Redesigning a minibinder against single-stranded DNA-binding protein

Target, single-stranded DNA-binding protein: MNDIITTVIGNAVTDVSLRVTSAGTSVASFRIASNSRRFDKSTSSWIDQEPSYLSITAWSQLAENVALSVHKGQPLVVTGKLKVRQWQDEDKSGTNVEIDAIAIGHDLNRGTSEFTKVKRVSEFYEQDPWMNEASDTEINAA

Starting binder: SNDRERARAEIEADLTSQDAADALERGRELAAAGRTAEAISYLRYQIGRLDGLGVDDPRVKDLLRRLKRLFAELTQ

Modelled complex:
């Protein structure tokens, strides 16, 4: 498998949209903007370049967690599978750059975050046989 | 699957509508502040980017039309 794995650091520039497919799978998406800077020799200073914009898509449990956790403006780190989608209309064509997210987190270089552990729907029969008392006691130890 | 592809297209339309509405608001704010050259540069960039996404949605088309109208008004 030759997926292109990439990581983007940037800010959410939309709120999260969440939908459920007809098959019952959750999907969430938001747009991230990532800025870079370059050194300008003429002024001996750093200048901002135009942002790169990417659509971030998350599926299943990640989608639900993203919808609860990510808000417009927040700083993020996203890693996932890069997809470059071509589109064509009668008069025009173009390219849309997307990431199918594997992991998403708040960028702690830019702030703090609170974590809440999520129990899966499969709580009924415990899907993690390596779980033990210490791991299953939640985040209640100081 | 076709289900996932449809959902992806629908959610992309939602995103682009939000993105375009924000761009219009920002462009209007810059123009109202008398920062016309900045408004023109900002609108040119955002129109090109948003139009280049190729989202076939009535909300997006309407917002792009309004963005282009504001750009035209500022460049006359």
């Amino acid at each position: 498998m030759n997926d292109i794995i990439t990581t983007v650091i940037g800010n959410a520039v939309t709120d999260v949209s969440l939908r459920v497919t007809s098959a019952g799978t959750s999907v969430a998406s938001f747009r991230i903007a990532s800025n870079s800077r370059r050194f300008d020799k003429s002024t001996s200073s750093w200048i901002d370049q135009e942002p790169s914009y990417l659509s971030i898509t998350a599926w299943s449990q990640l989608a639900e967690n993203v919808a609860l956790s990510v808000h417009k403006g927040q700083p993020l780190v996203v890693t996932g599978k890069l997809k470059v989608r071509q589109w064509q209309d009668e008069d025009k064509s173009g390219t849309n750059v997307e990431i199918d997210a594997i992991a998403i987190g708040h960028d702690l270089n830019r702030g703090t975050s609170e974590f809440t552990k999520v129990k899966r729907v499969s709580e009924f029969y415990e899907q993690d046989p390596w779980m033990n008392e210490a791991s299953d006691t939640e985040i209640n130890a100081a | 699957s076709n289900d996932r592809e449809r959902a992806r297209a629908e959610i992309e339309a939602d995103l682009t509508s939000q993105d375009a509405a924000d761009a219009l608001e920002r462009g209007r704010e810059l123009a109202a502040a008398g920062r016309t050259a900045e408004a023109i540069s900002y609108l040119r960039y955002q129109i090109g980017r948003l139009d280049g996404l190729g989202v076939d949605d009535p909300r997006v088309k309407d917002l792009l039309r309004r963005l282009k109208r504001l750009f035209a008004e500022l460049t006359q």

All structures and effects on binding described here were computed predictions, not measurements.

1. The first mutant combined Asp3Tyr and Ile11His in the binder's first helix. Asp3 had hydrogen-bonded to the target's Thr21–Ala23 loop, while Ile11 lay against target Ser17, Leu18 and Val27–Ser29. Predicted affinity was essentially unchanged, so the starting design remained the incumbent. Tyr3 touched only target Ala23, whereas His11 gained hydrogen bonds to target Ser17 and the Val27 backbone. Gains and losses may have cancelled.

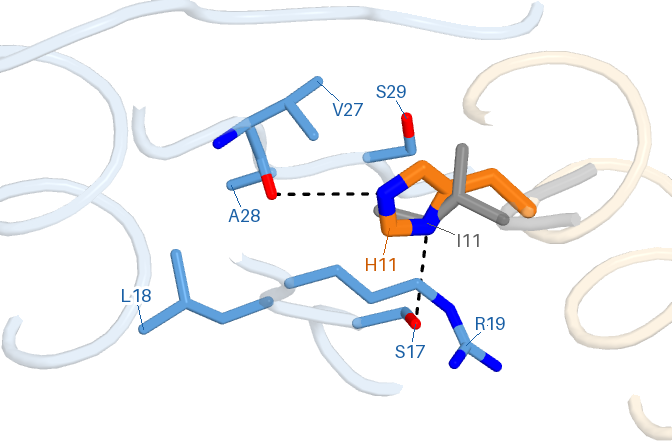
Ile11His beside target Ser17, Val27 and Ser29, with the old side chain gray, the new one orange and target residues blue. Each close-up shows one of several predicted models, with close polar atoms joined by dashes; some don't hold up in repeat predictions, and the text doesn't count them.

2. Arg4Ile and Gln18His altered opposite ends of that helix. Arg4 had rested on target Trp59; Gln18 had touched target Thr14 and hydrogen-bonded to the Asp15 backbone. The modelled interface deteriorated sharply. The binder could not be placed reliably, leaving no contacts to explain the result.

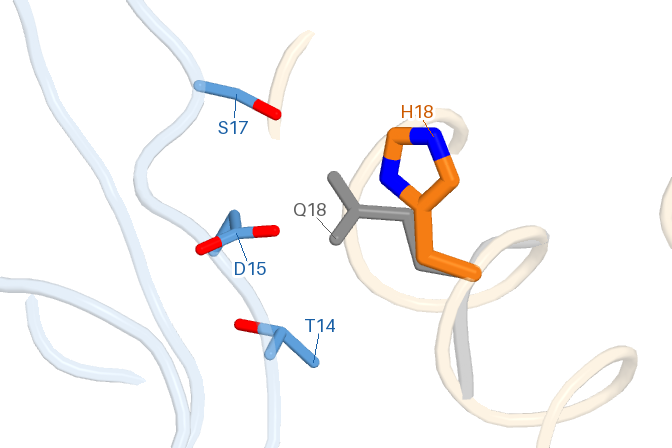
Gln18His near target Thr14, Asp15 and Ser17, with the mutant overlaid on the earlier pose.

3. Next came Arg8Tyr and Leu15Ile, also in the first helix. Arg8 had formed salt bridges with target Glu98 and Asp100 but pressed against Arg85; Leu15 had touched target Thr14, Ser29 and Phe30. Predicted affinity increased, and this mutant became the incumbent. Tyr8 lay against target Thr57 and Arg85 and hydrogen-bonded to Glu98, while Ile15 reached target Arg31. Relieving repulsion between two arginines plausibly helped, although neither change was tested alone.

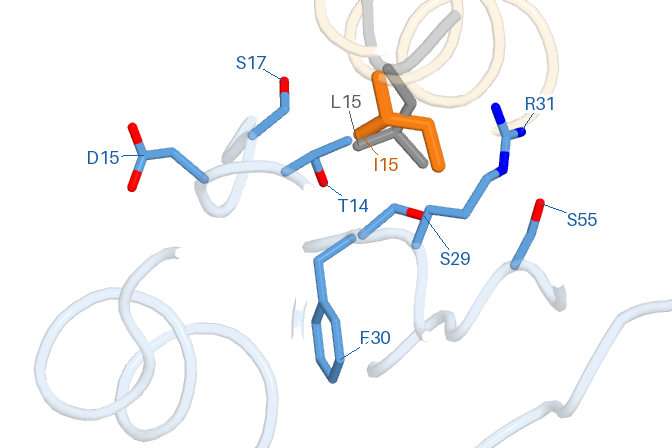
Leu15Ile among target Thr14, Ser29, Phe30 and Arg31.

4. Ile15Phe was paired with Leu53Val in the second helix. Ile15 had covered target Ser29–Arg31; Leu53 had touched target Asn96 and bonded through its backbone to Trp87. This was a far poorer predicted binder. Phe15 kept the same neighbours, but Val53 only grazed the target, the binder shifted, and its Glu12 lost a salt bridge to target Arg31. Excess bulk at 15 or insufficient reach at 53 could have been responsible.

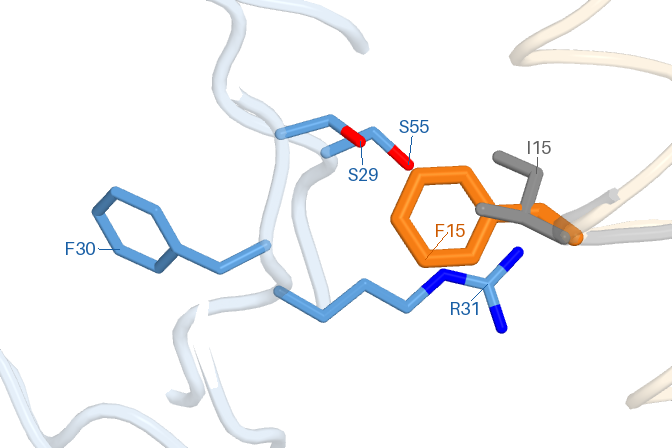
Ile15Phe beside target Ser29, Phe30 and Arg31, with the earlier binder overlaid on the new pose.

5. Tyr45Ser and Leu53Phe both fell in the second helix. Tyr45 had contacted target Glu50, Pro51 and Tyr53, and Leu53 had met target Trp87 and Asn96. The modelled interface improved, and both changes were kept. Ser45 made no lasting contact, while Phe53 settled against target Arg31 and Asn96, with a backbone hydrogen bond to the latter. Aromatic rings pair well with arginine's flat, charged group, which may have outweighed the lost tyrosine contacts.

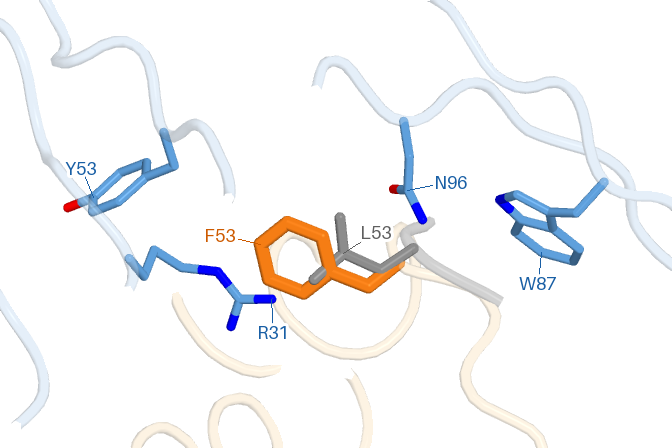
Leu53Phe among target Arg31, Tyr53, Trp87 and Asn96.

6. Arg4Gln and Phe53Tyr replaced the arginine lying on target Trp59 and the ring against target Arg31 and Asn96. Predicted affinity decreased. Both new side chains retained those partners, but the backbone bond to target Asn96 disappeared, as did binder Tyr8's hydrogen bond to target Trp59. Small disturbances at both sites may have added up.

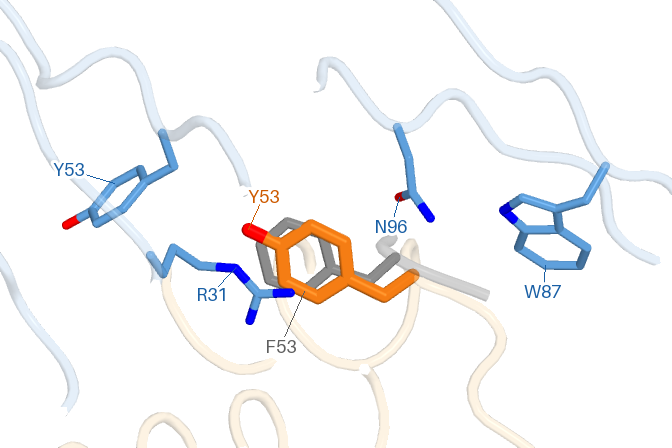
Binder Phe53Tyr beside target Arg31, Tyr53, Trp87 and Asn96.

7. Ile11Val and Glu12Gln changed neighbours facing the target's strands. Ile11 had touched target Ser17–Arg19, Ala28 and Ser29; Glu12 had bonded to target Arg31 and Ser55 but sat near Glu98. The pair was predicted to stabilize the complex and was carried forward. Val11 occupied much the same patch, while Gln12 hydrogen-bonded to target Ser29, Ser55 and Thr57. A neutral amide probably suited these hydroxyls and avoided repulsion from target Glu98, though valine may also have contributed.

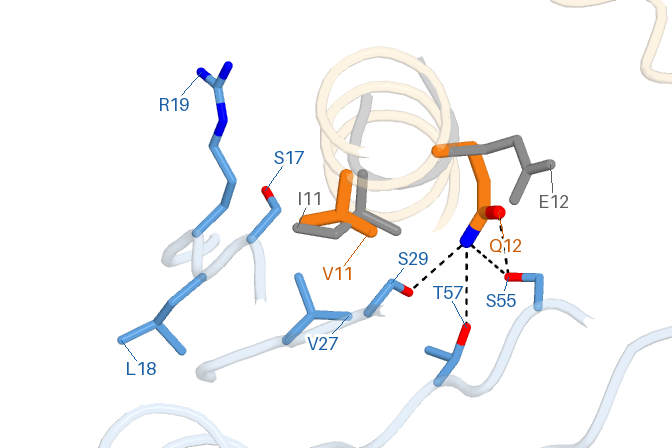
Ile11Val and Glu12Gln facing target Ser17, Val27, Ser29, Ser55 and Thr57.

8. Tyr8Leu accompanied Ile15Phe. Tyr8 had touched target Thr57 and Trp59 and hydrogen-bonded to Arg85 and Glu98; Ile15 had covered target Thr14 and Ser29–Arg31. The mutant was a poorer predicted binder than the incumbent. Leu8 retained only target Thr57, and although Phe15 kept its neighbours, binder Gln12 lost two hydrogen bonds. Leucine could not replace tyrosine's polar contacts, and phenylalanine may have crowded the glutamine.

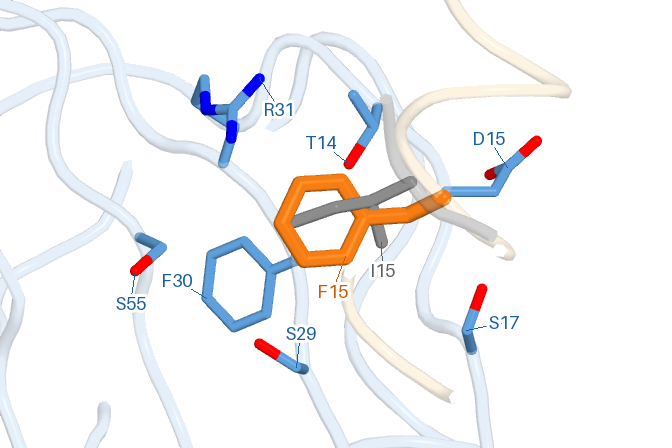
Ile15Phe among target Thr14, Ser17, Ser29, Arg31 and Ser55.

9. Ala7Ser and Gly52Leu enlarged a small residue in each of the first two helices. Ala7 had skimmed target Thr21 and Val27, and Gly52's backbone had hydrogen-bonded to target Trp87. The modelled interface deteriorated. Ser7 met target Thr21 and Leu52 preserved the Trp87 bond, but binder Phe53 lost its backbone bond to target Asn96. Leucine may have distorted the helix end without adding contacts.

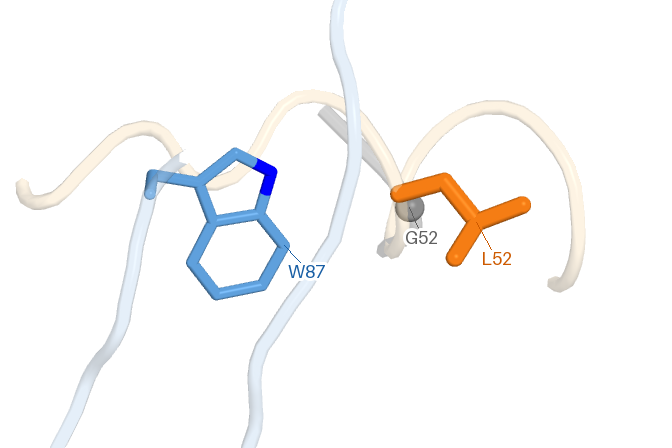
Gly52Leu next to target Trp87.

10. Gly52Asn and Phe53Tyr changed adjacent residues whose backbones had bonded to target Trp87 and Asn96, respectively. Predicted affinity held about level, and the incumbent stayed. Asn52 kept its bond, touched target Gly94 and hydrogen-bonded to the Thr95 backbone. Binder Tyr53 lay against target Arg31 and Asn96 but again lacked the backbone bond, a loss that asparagine's contacts perhaps offset.

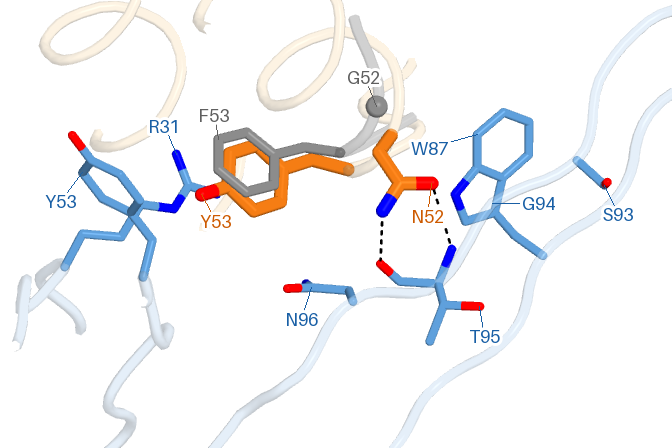
Gly52Asn and Phe53Tyr near target Arg31, Trp87, Gly94, Thr95 and Asn96.

11. Glu5Trp, at a first-helix position without a regular target partner, joined Gly52Leu, at the backbone link to target Trp87. Together they were predicted to destabilize the complex. Trp5 merely brushed target Arg85, against which binder Tyr8 no longer packed. Binder Phe53 once more lost its bond to target Asn96, strengthening the suspicion that leucine fitted poorly next door.

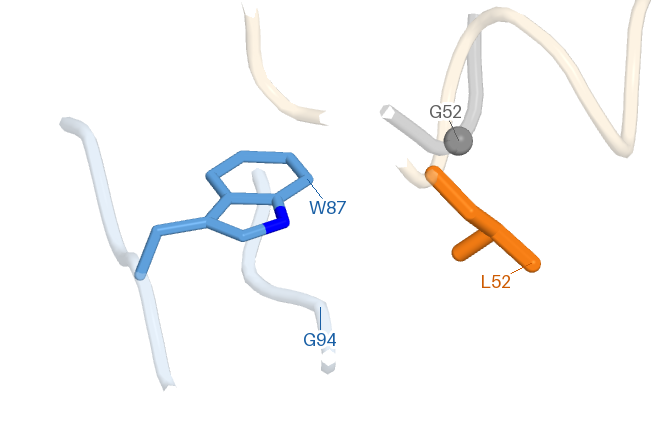
Gly52Leu beside target Trp87 and Gly94.

12. Ala7Leu and Phe53Ser replaced the alanine near target Thr21 and Val27 and the ring resting on target Arg31. Predicted affinity decreased steeply. Leu7 engaged both its neighbours, but binder Asp3 lost hydrogen bonds to target Ser22 and Ala23. Ser53 kept only the backbone bond to target Asn96. Losing the ring and loosening the loop contacts were both plausible causes.

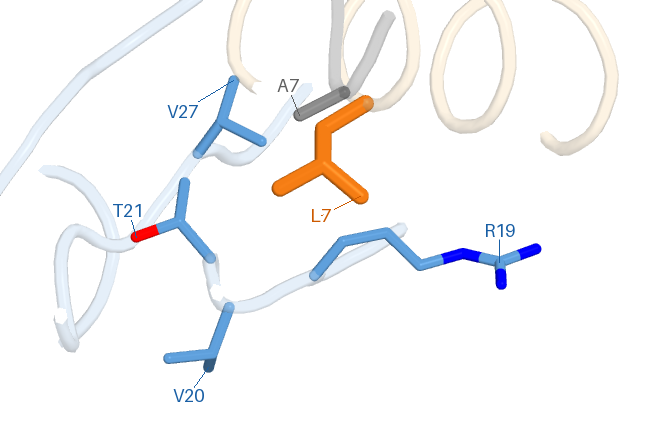
Ala7Leu among target Arg19, Val20, Thr21 and Val27.

13. Val11Leu was combined with Gly54Asp, in the loop after the second helix. Val11 had touched target Ser17, Arg19, Val27 and Ser29; Gly54 had scarcely reached target Trp87. The result was a poorer predicted binder. Leu11 added target Leu18 and Ala28, and Asp54 leaned on target Trp87, but binder Gln12 lost its bond to target Thr57. Shielding aspartate's charge from water without a positive partner may have been costly.

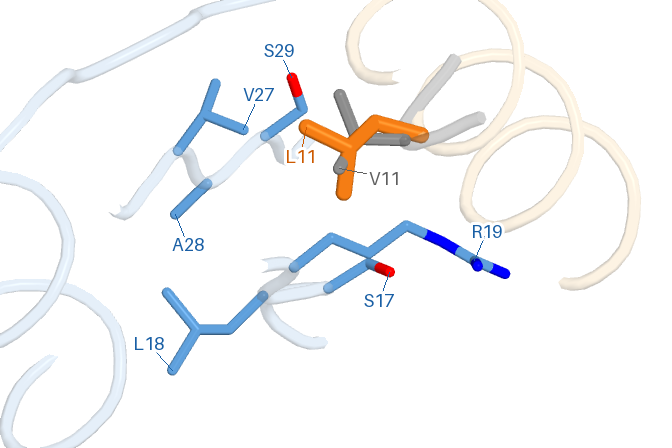
Val11Leu facing target Ser17–Arg19 and Val27–Ser29.

14. Val11Leu returned on the same patch, now with Asp22Glu, at a first-helix salt bridge to target Lys72. The modelled interface was about as good as the incumbent's, and neither change was kept. Glu22 preserved the bridge, while Leu11 spread as before and the bond to target Thr57 again vanished. Leucine thus seemed tolerable, pointing toward Gly54Asp as the previous mutant's liability.

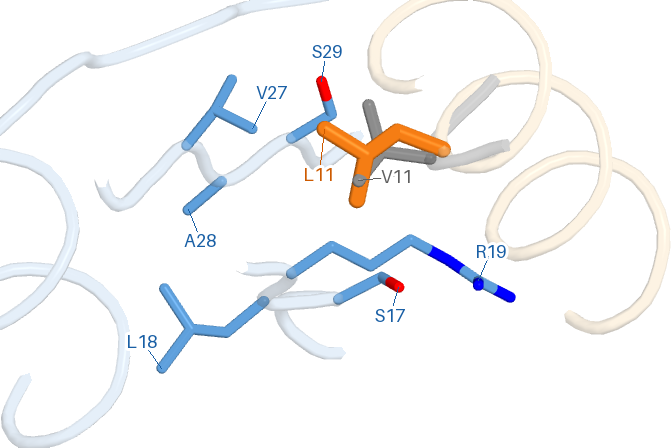
Val11Leu beside target Leu18, Val27, Ala28 and Ser29.

15. Asp51Asn and Gly54Tyr altered the second helix's salt bridge to target Lys92 and the glycine near target Trp87. Predicted affinity decreased. Neutral Asn51 lost the bridge. Tyr54 touched target Trp87 and Asp89 and made a backbone bond to Asn96, but binder Gly52 and Phe53 both lost their backbone bonds. The new contacts apparently did not repay those losses.

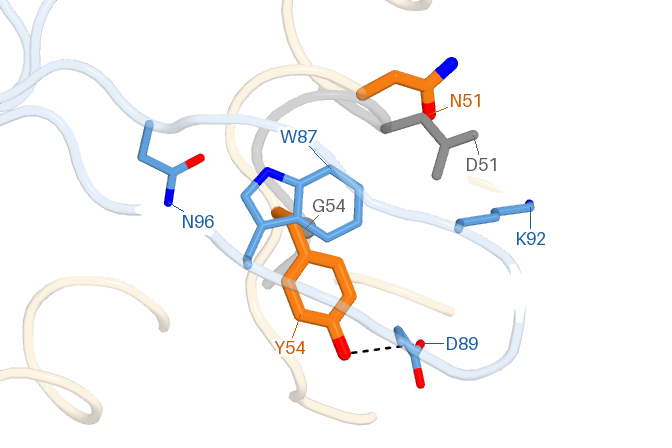
Asp51Asn and Gly54Tyr near target Trp87, Asp89, Lys92 and Asn96.

16. Asp19Glu and Arg49Asp, in the first and second helices, both lay near target Arg31. Asp19 had formed a salt bridge with it, while the like-charged Arg49 had rested on target Tyr53. The modelled interface deteriorated. Glu19 kept the bridge, but Asp49 hardly reached target Tyr53, and binder Ile15 lost contact with target Arg31. Lost packing probably outweighed any relief of repulsion.

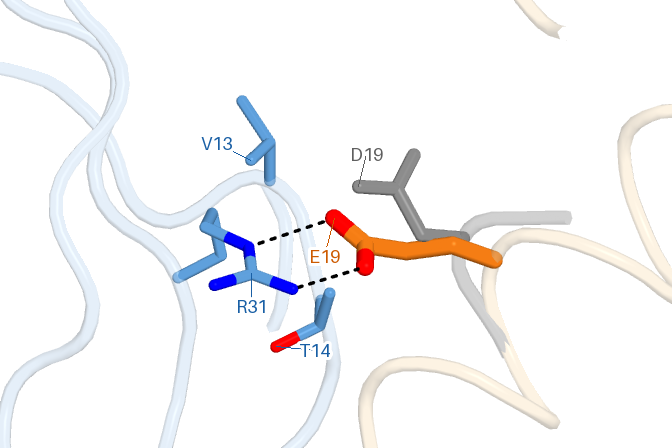
Asp19Glu beside target Val13, Thr14 and Arg31.

The best design overall was mutant 7, a far better predicted binder than the start, with a confidently modelled interface. It carried Arg8Tyr, Ile11Val, Glu12Gln, Leu15Ile, Tyr45Ser and Leu53Phe.

Final binder: SNDRERAYAEVQADITSQDAADALERGRELAAAGRTAEAISYLRSQIGRLDGFGVDDPRVKDLLRRLKRLFAELTQ

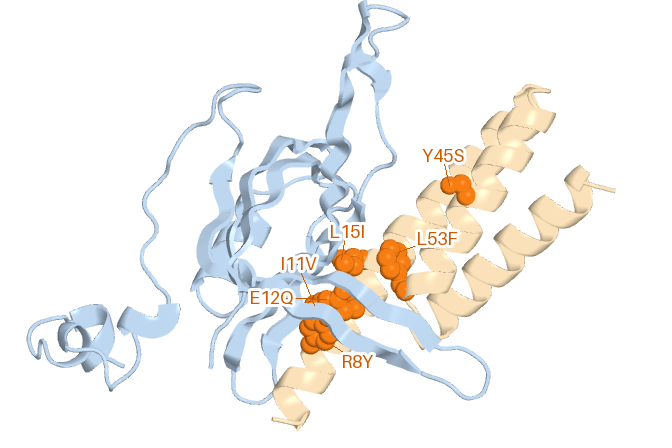
The final complex, with the target pale blue, the binder pale orange and side chains that differ from the start as orange spheres.

Because changes came in pairs, individual preferences remained inferences. Along the binder's first helix, the predictions favored a hydrogen-bonding aromatic at 8, compact branched side chains at 11 and 15, and a neutral amide at 12 facing the target's hydroxyls, with some latitude at 11. In the second helix, they favored phenylalanine at 53 against target Arg31, flanked by glycines, with backbone bonds to target Trp87 and Asn96 intact. The best design also retained Asp3 at the target loop, Arg4 on target Trp59, and acids at 10, 14, 19, 22 and 51 opposite target Arg19, Arg31, Lys72 and Lys92. The predictions disfavored mutants that replaced binder Arg4, put phenylalanine at 15 or leucine at 52, shrank 53 or enlarged 54.